A binder at this site on a bacterial N-acetyltransferase faces two kinds of chemistry: strands that mix charged, hydroxyl-bearing and aromatic side chains, and a neighbouring helix that exposes proline, tyrosine and isoleucine. The antibody Fv variants ranked here must pair with the polar groups while covering the greasy ones. Nothing has been assayed, and all structures and binding outcomes are a model's predictions.

Target: MDIKEGHHRFYIERDGKDIAEITYRPLEDDRLVVDHTYVSEELRGQGIAEQLVKRIIDFARAEKKKIIPQCPYVKIKMERNKDYHDVLAD

Starting Fv: VH: EVQLVQSGAEVKKPGSSVKVSCKASGGSFRTDGFSWVRQAPGQGLEWMGGIIPLFGTANYAQKFQGRVTITADESTSTAYMELSSLRSEDTAVYYCAREEHGFGPGFASWGQGTLVTVSS VL: NFMLTQPHSVSESPGKTVTISCTRSSGDSRGNYLYWYQQRPGSAPTTVIYYGDERSSGVPDRFSGSIDSSSNSASLTISGLKTEDEADYYCQSYDYSLRIRVFGGGTKLTVL

In silico complex, binder last:
């Protein structure tokens, strides 16, 4: 799936409709609050949410930012995958 | 099947506190969000605050900051809302509402409501 | 923070179509986090539309939601109106900066 960059979000579009997204809020300095995910019901079980997490991880690395996970899915994925700990905020 | 079952109606005196429970079944209690929404007689819906049990801390609407405490008990799959320093204006039906993971910040299901009456 | 404005009441005849608006008072609309709830008299709310235009399970397809980002507004459209649709309807959205949920004032739908 092609993940597009939007204003404070990364999303997947199909036929002019957003079918998945991950949203964030930049804080002062180097932190991003990742607050919500949405995945269309028909797409669940296809690893779409994980692709969105990886995309925002890559963004945080490129921008030298740290992530504060306020979405349960993101929190669990980042804590359980030590490869993501370089951008996990304390 | 996802269900939210709330504690029964309460009659309270001004200045006292009330604690309403919301027992959740189905879904994933720890990672879902649980909000409290009130509705005064003849009025609309008003969000008070919410909690995601995984994080253990609640977020509150400014109007209720300092008077409301929202907690969750994972061992019983129960969310709680306690409102202190009650006034007659707090007479309302109090609903719990559940945000499911991947649904965004909106409510997938609602409890049946708990009437709290504050009278002298 | 923003407000969501709905008409206080709307009415229409059975079989007809009604549209209920929900307008955000400030700023750019952010994402598709827009929800609609139905509340029949004496009952708890139930969710009819989530994420702008997705119907909840069991909701008839005569209910539809839409978002117009250019006007900071959303709409709930009910076609083929039935007397059972008579209820209060609330829109709800999310304020990212305050992390709060915001309800519209509600719209009473009367089916004449």
């Amino acid at each position: 799936m092609d993940i597009k960059e939007g204003h404070h979000r990364f999303y997947i579009e199909r036929d002019g409709k957003d079918i998945a997204e991950i949203t964030y809020r930049p804080l002062e300095d180097d932190r991003l609050v990742v607050d919500h995910t949405y995945v269309s019901e028909e797409l669940r079980g296809q690893g779409i949410a994980e692709q969105l997490v990886k995309r925002i991880i890559d963004f945080a690395r490129a921008e030298k930012k740290k992530i504060i996970p306020q979405c349960p899915y993101v929190k669990i994925k980042m804590e359980r995958n030590k490869d993501y700990h370089d951008v996990l905020a304390d | 099947e996802v269900q939210l079952v709330q504690s029964g109606a309460e009659v309270k005196k001004p200045g006292s506190s009330v604690k309403v429970s919301c027992k959740a079944s189905g879904g994933s209690f720890r990672t879902d969000g649980f909000s409290w929404v009130r509705q005064a007689p003849g009025q609309g819906l008003e969000w008070m605050g919410g909690i995601i049990p995984l994080f253990g801390t609640a977020n509150y609407a400014q109007k209720f900051q300092g008077r409301v405490t929202i907690t969750a008990d994972e061992s019983t799959s129960t969310a709680y809302m306690e409102l202190s320093s009650l006034r007659s204006e707090d007479t309302a039906v109090y609903y719990c509402a559940r945000e499911e993971h991947g649904f965004g910040p909106g409510f997938a299901s609602w409890g049946q409501g708990t009437l709290v009456t504050v009278s002298s | 923070n923003f407000m969501l404005t709905q008409p206080h009441s709307v009415s229409e005849s059975p079989g007809k179509t009604v549209t209920i608006s929900c307008t955000r008072s400030s700023g750019d609309s952010r994402g598709n986090y827009l929800y609609w709830y139905q509340q029949r008299p004496g009952s708890a709310p139930t969710t009819v539309i989530y994420y702008g235009d997705e119907r909840s399970s069991g909701v008839p397809d005569r209910f539809s939601g839409s978002i117009d980002s250019s006007s900071n507004s959303a709409s709930l459209t009910i076609s083929g109106l039935k007397t059972e649709d008579e209820a209060d309807y609330y829109c709800q959205s999310y304020d990212y900066s305050l992390r709060i949920r915001v309800f519209g004032g509600g719209t009473k739908l009367t089916v004449l």

Numbering runs sequentially along each chain, without an antibody scheme. Binder residues are marked heavy-chain or light-chain, and each mutant is built on the best design so far and compared with it.

Per the model, binding moves upward after light-chain D28H/Y96S. The histidine rests against target H7, where the aspartate has no lasting partner. The serine gives up packing against target T23 and D35 but keeps the backbone hydrogen bond to R25. Neither replacement can be credited alone, and both are carried forward.

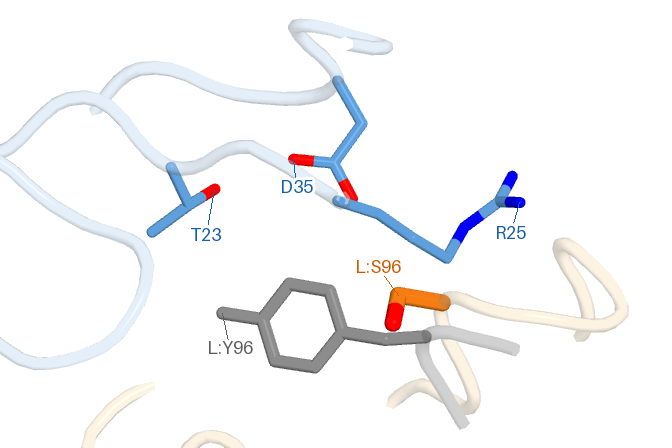
Light-chain Y96S beside target T23, R25 and D35, with the old side chain gray, the new one orange and target residues blue. Throughout, dashed lines are the polar contacts of just the one model drawn; a bond that most other predictions lack is treated as absent in the text.

Light-chain Y33L lowers predicted binding sharply. The tyrosine lies against target E21, T23 and H36 and hydrogen-bonds to T23. The model cannot place the mutant reliably, plausibly because leucine offers neither the flat ring nor the hydroxyl.

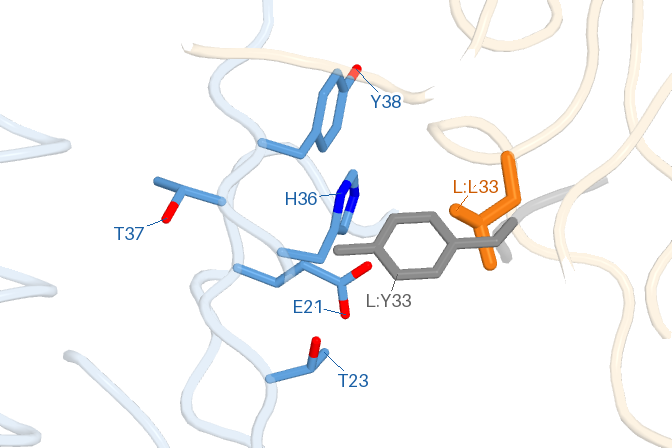
Light-chain Y33L with target E21, T23, H36 and Y38.

The model suggests that light-chain R30G/Y51R leaves affinity far lower than before. Glycine loses the contact with target T23 and a hydrogen bond to the H8 backbone. The new arginine still touches target Y38 and forms a salt bridge with E21, but lacks the tyrosine's packing against D18. Hydrogen bonds elsewhere, to target D18 and V39, also disappear. Either replacement could be responsible.

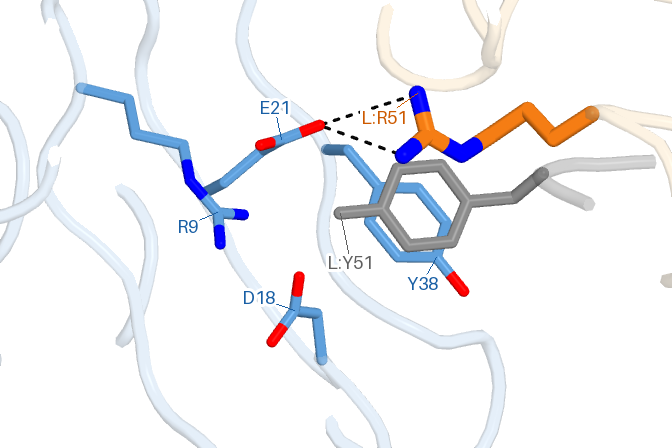
Light-chain Y51R with target R9, D18, E21 and Y38.

With light-chain Y51E/S97D, the binder is expected to grip the target far worse. No dependable complex emerges. Glutamate in place of the tyrosine would face target D18 and E21, so repulsion is a likely cause. The serine only grazes target R25, and its replacement's share is unknown.

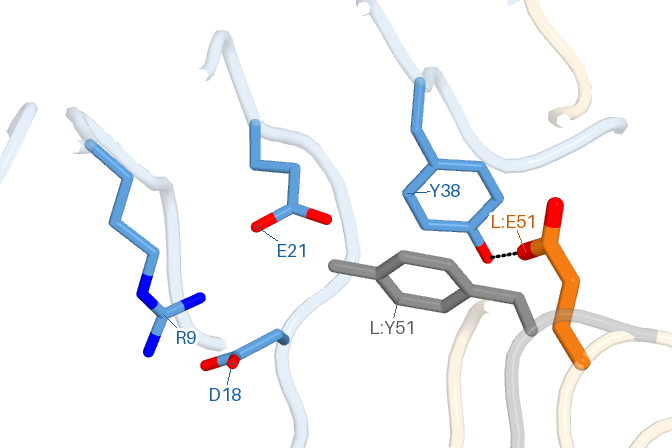
Light-chain Y51E near target R9, D18, E21 and Y38.

After heavy-chain G102F with light-chain Y51R, modelled binding moves neither up nor down. The phenylalanine packs against target T37, V39, R44, A49 and Y73, though the glycine's backbone hydrogen bonds to V39 and R44 are gone. The arginine again pairs with target E21, while light-chain Y33 loses packing and light-chain N32 trades target D18 for E21. Gains and losses may cancel, and the pair is not kept.

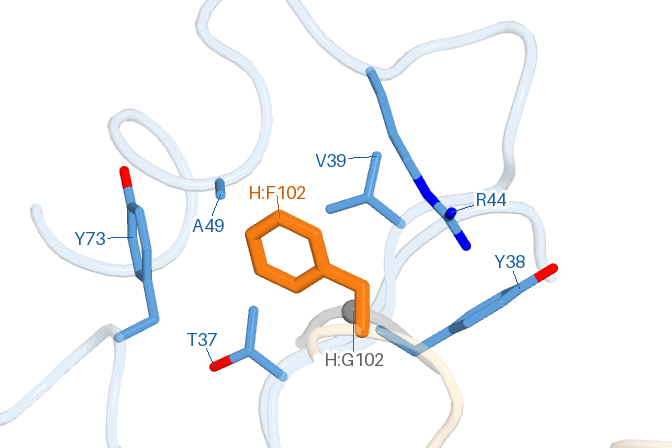
Heavy-chain G102F among target T37, V39, R44, A49 and Y73.

Here light-chain N32Q lowers computed binding greatly. The asparagine hydrogen-bonds to target D18, whereas the mutant has no trustworthy placement. Glutamine carries the same amide one carbon farther out, so it may simply miss the required geometry.

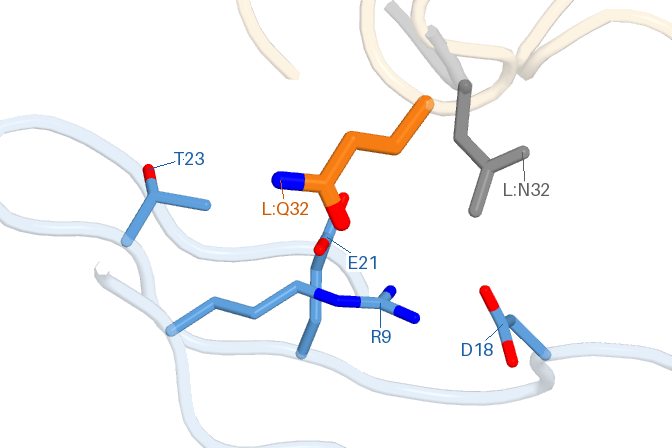
Light-chain N32Q laid onto the earlier design's pose, near target R9, D18, E21 and T23.

The model suggests that light-chain Y50S leaves affinity lower. This framework tyrosine leans on target Y38, with which serine keeps no contact. The binder shifts, gaining polar links to target E21 but losing heavy-chain contacts with V39, Y73 and I76. The ring may therefore help orient the whole Fv.

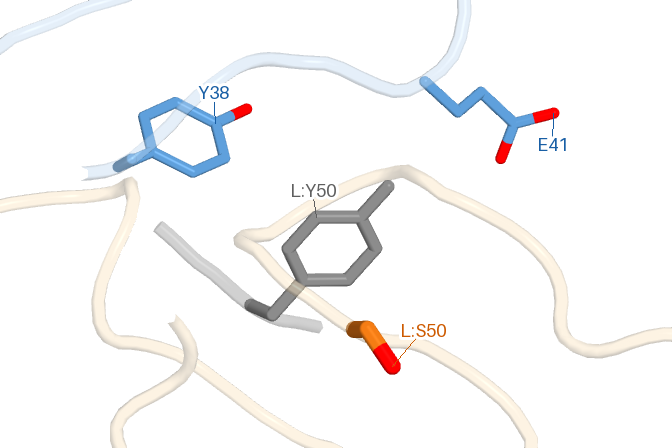
Light-chain Y50S beside target Y38 and E41.

With light-chain R30F, the predicted grip is far worse. The arginine lies along target T23 and hydrogen-bonds to the H8 backbone. The mutant's binding mode is uncertain, but a rigid, nonpolar ring may fit poorly among these polar groups.

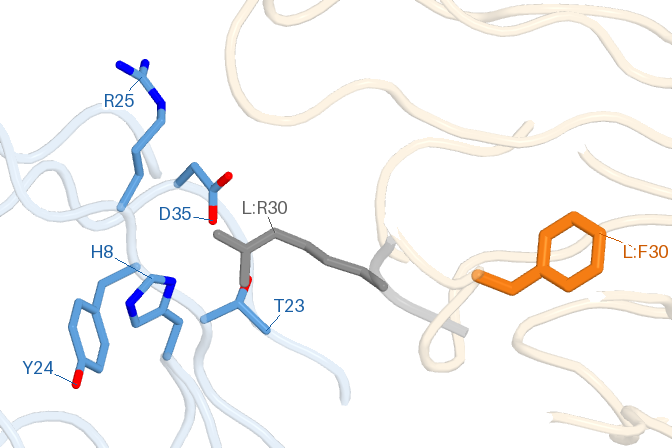
Light-chain R30F laid onto the earlier design's pose, near target H8, T23, R25 and D35.

Per the model, heavy-chain G102F alone moves binding upward. The ring fills space among target T37, V39, R44, A49 and Y73, and now the backbone hydrogen bonds to V39 and R44 survive. This implies that light-chain Y51R cancels the benefit in the earlier pairing. The phenylalanine is carried forward.

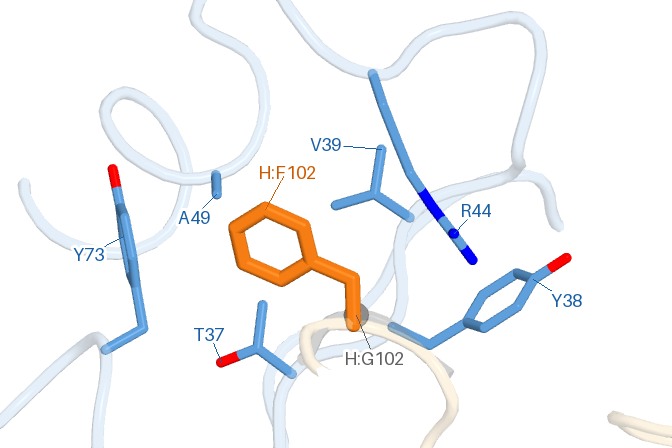
Heavy-chain G102F with target T37, V39, R44, A49 and Y73.

Heavy-chain F102G with light-chain Y51R lowers predicted binding steeply, and the model settles on no clear complex. The mutant lacks both the ring beside target V39 and the tyrosine spanning target D18, E21 and Y38. Presumably nothing now offsets the cost of the arginine.

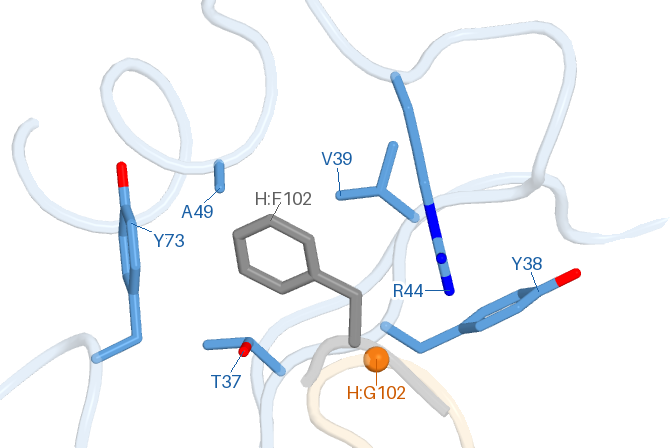
Heavy-chain F102G with target T37, V39, R44, A49 and Y73.

The model suggests that heavy-chain F55W leaves affinity lower than before. Tryptophan keeps contact with target P69, Q70 and K75 and adds a hydrogen bond to the Q70 backbone, but loses C71 and P72. The smaller ring's close fit at the start of the helix seems worth more than the added bond.

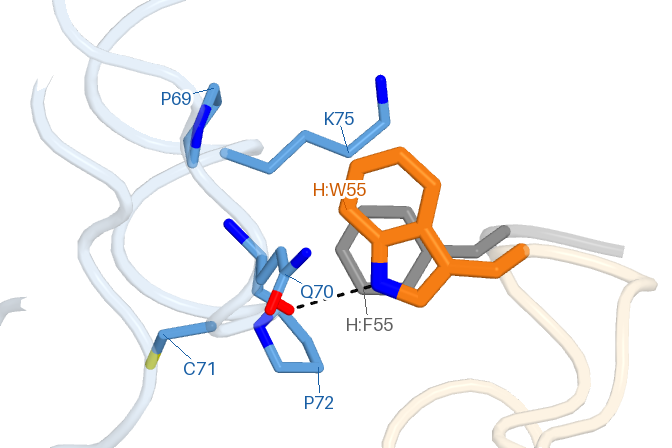
Heavy-chain F55W beside target P69, Q70, C71, P72 and K75.

With light-chain Y51K/Y94T, the binder is predicted to grip worse. Lysine forms a salt bridge with target E21 and touches Y38 but leaves D18. Threonine loses the tyrosine's hydrogen bond to target D35 and its packing against H36. New contacts elsewhere, including a salt bridge from heavy-chain E100 to target R44, apparently cannot repay these losses and the broken backbone bond to target V39.

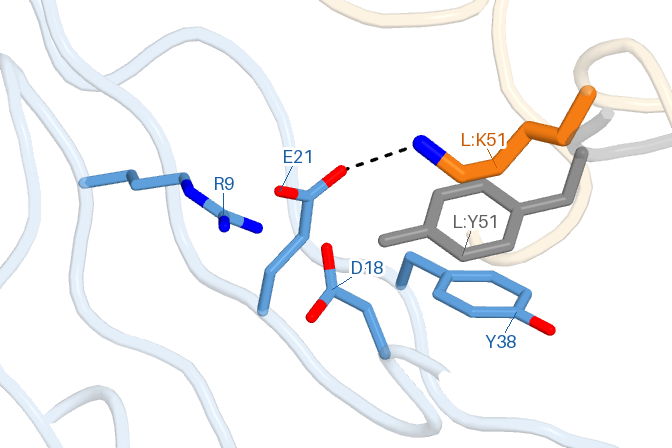
Light-chain Y51K near target R9, D18, E21 and Y38.

After light-chain R30G/R99Y, computed binding moves neither up nor down, and the pair is not kept. Glycine only brushes target H7 and T23, forfeiting the arginine's hydrogen bond, here to the Y24 backbone. Tyrosine preserves packing against target Q70 without the hydrogen bond. This suggests that light-chain R30F suffers more from adding a ring than from removing arginine.

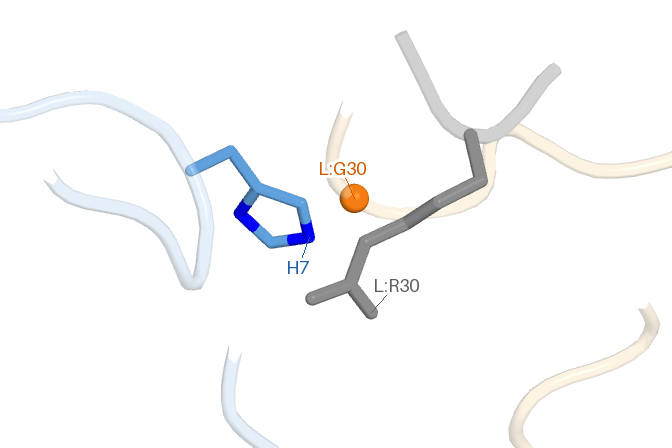
Light-chain R30G near target H7, with the old binder laid onto the new pose.

Here heavy-chain F102V lowers modelled binding. Valine keeps the backbone hydrogen bonds and touches target T37 and R44, but no longer packs against V39, A49 or Y73. The position appears to need reach as well as hydrophobicity.

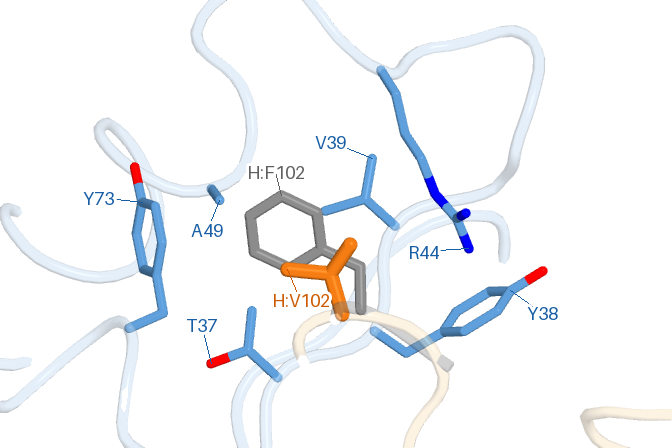
Heavy-chain F102V among target T37, V39, R44, A49 and Y73.

The model suggests that heavy-chain T31M leaves affinity higher than before. Threonine meets only target P72, whereas methionine also reaches Y73 and I76. Its long, flexible side chain probably buries more of the helix's nonpolar face, and it is carried forward.

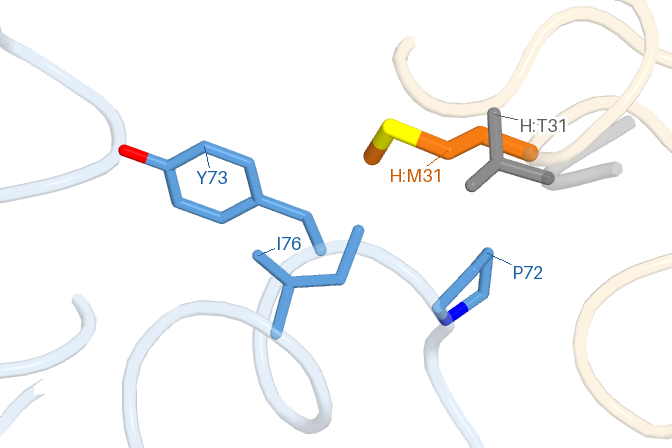
Heavy-chain T31M beside target P72, Y73 and I76.

With light-chain N32R/R99A, the expected grip is about the same, and the pair is not kept. Arginine turns the hydrogen bond to target D18 into a salt bridge, while alanine lets go of target Q70. The effects may offset each other or both be small. Extra length alone thus seems not to explain light-chain N32Q.

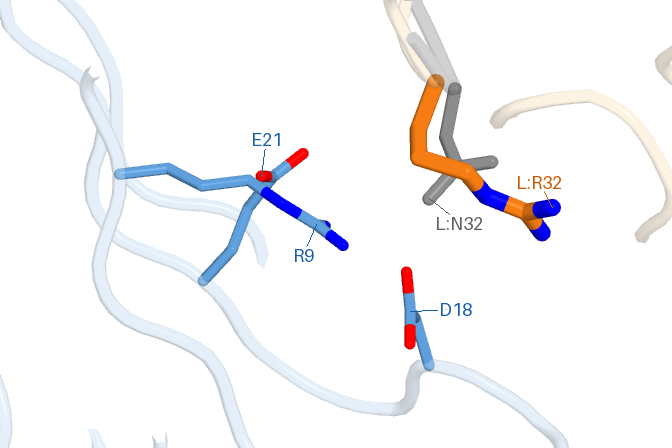
Light-chain N32R near target R9, D18 and E21.

The best design overall carries heavy-chain T31M/G102F and light-chain D28H/Y96S. It is predicted to bind far better than the start, with a confidently modelled interface.

Final Fv: VH: EVQLVQSGAEVKKPGSSVKVSCKASGGSFRMDGFSWVRQAPGQGLEWMGGIIPLFGTANYAQKFQGRVTITADESTSTAYMELSSLRSEDTAVYYCAREEHFFGPGFASWGQGTLVTVSS VL: NFMLTQPHSVSESPGKTVTISCTRSSGHSRGNYLYWYQQRPGSAPTTVIYYGDERSSGVPDRFSGSIDSSSNSASLTISGLKTEDEADYYCQSYDSSLRIRVFGGGTKLTVL

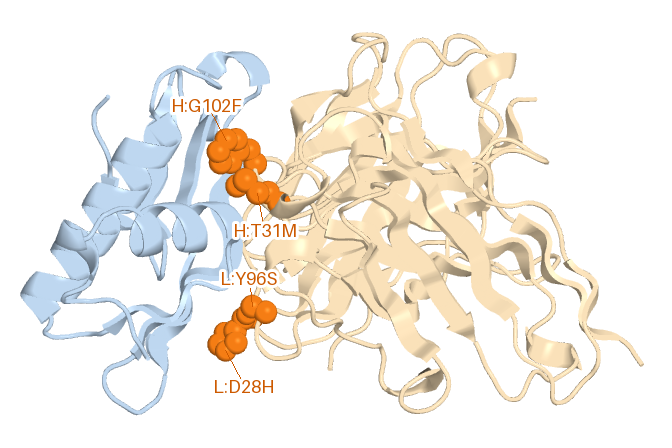
The whole final complex, with the target pale blue, the binder pale orange and side chains that differ from the start as orange spheres.

On the heavy chain, the predictions favor well-fitted nonpolar side chains. Phenylalanine at position 102 reaches target A49 and Y73 while its backbone bonds to V39 and R44. Methionine at 31 and phenylalanine at 55 cover the surface around target P72, alongside heavy-chain I52 and L54. Avoid shrinking position 102 or enlarging 55 to tryptophan.

On the light chain, they favor tyrosines at 33, 50 and 51, whose rings together cover target H36 and Y38, with hydrogen bonds from 33 and 51 to target T23 and E21. Histidine at 28 and serine at 96 are favored as a pair. Position 32 suits a partner for target D18, either asparagine or possibly arginine, while the arginines at 30 and 99 look replaceable, though only on the evidence of paired replacements. Avoid light-chain leucine at 33, serine at 50, glutamine at 32, phenylalanine at 30 and charged side chains at 51, where even a salt bridge to target E21 appears a poor trade for tyrosine.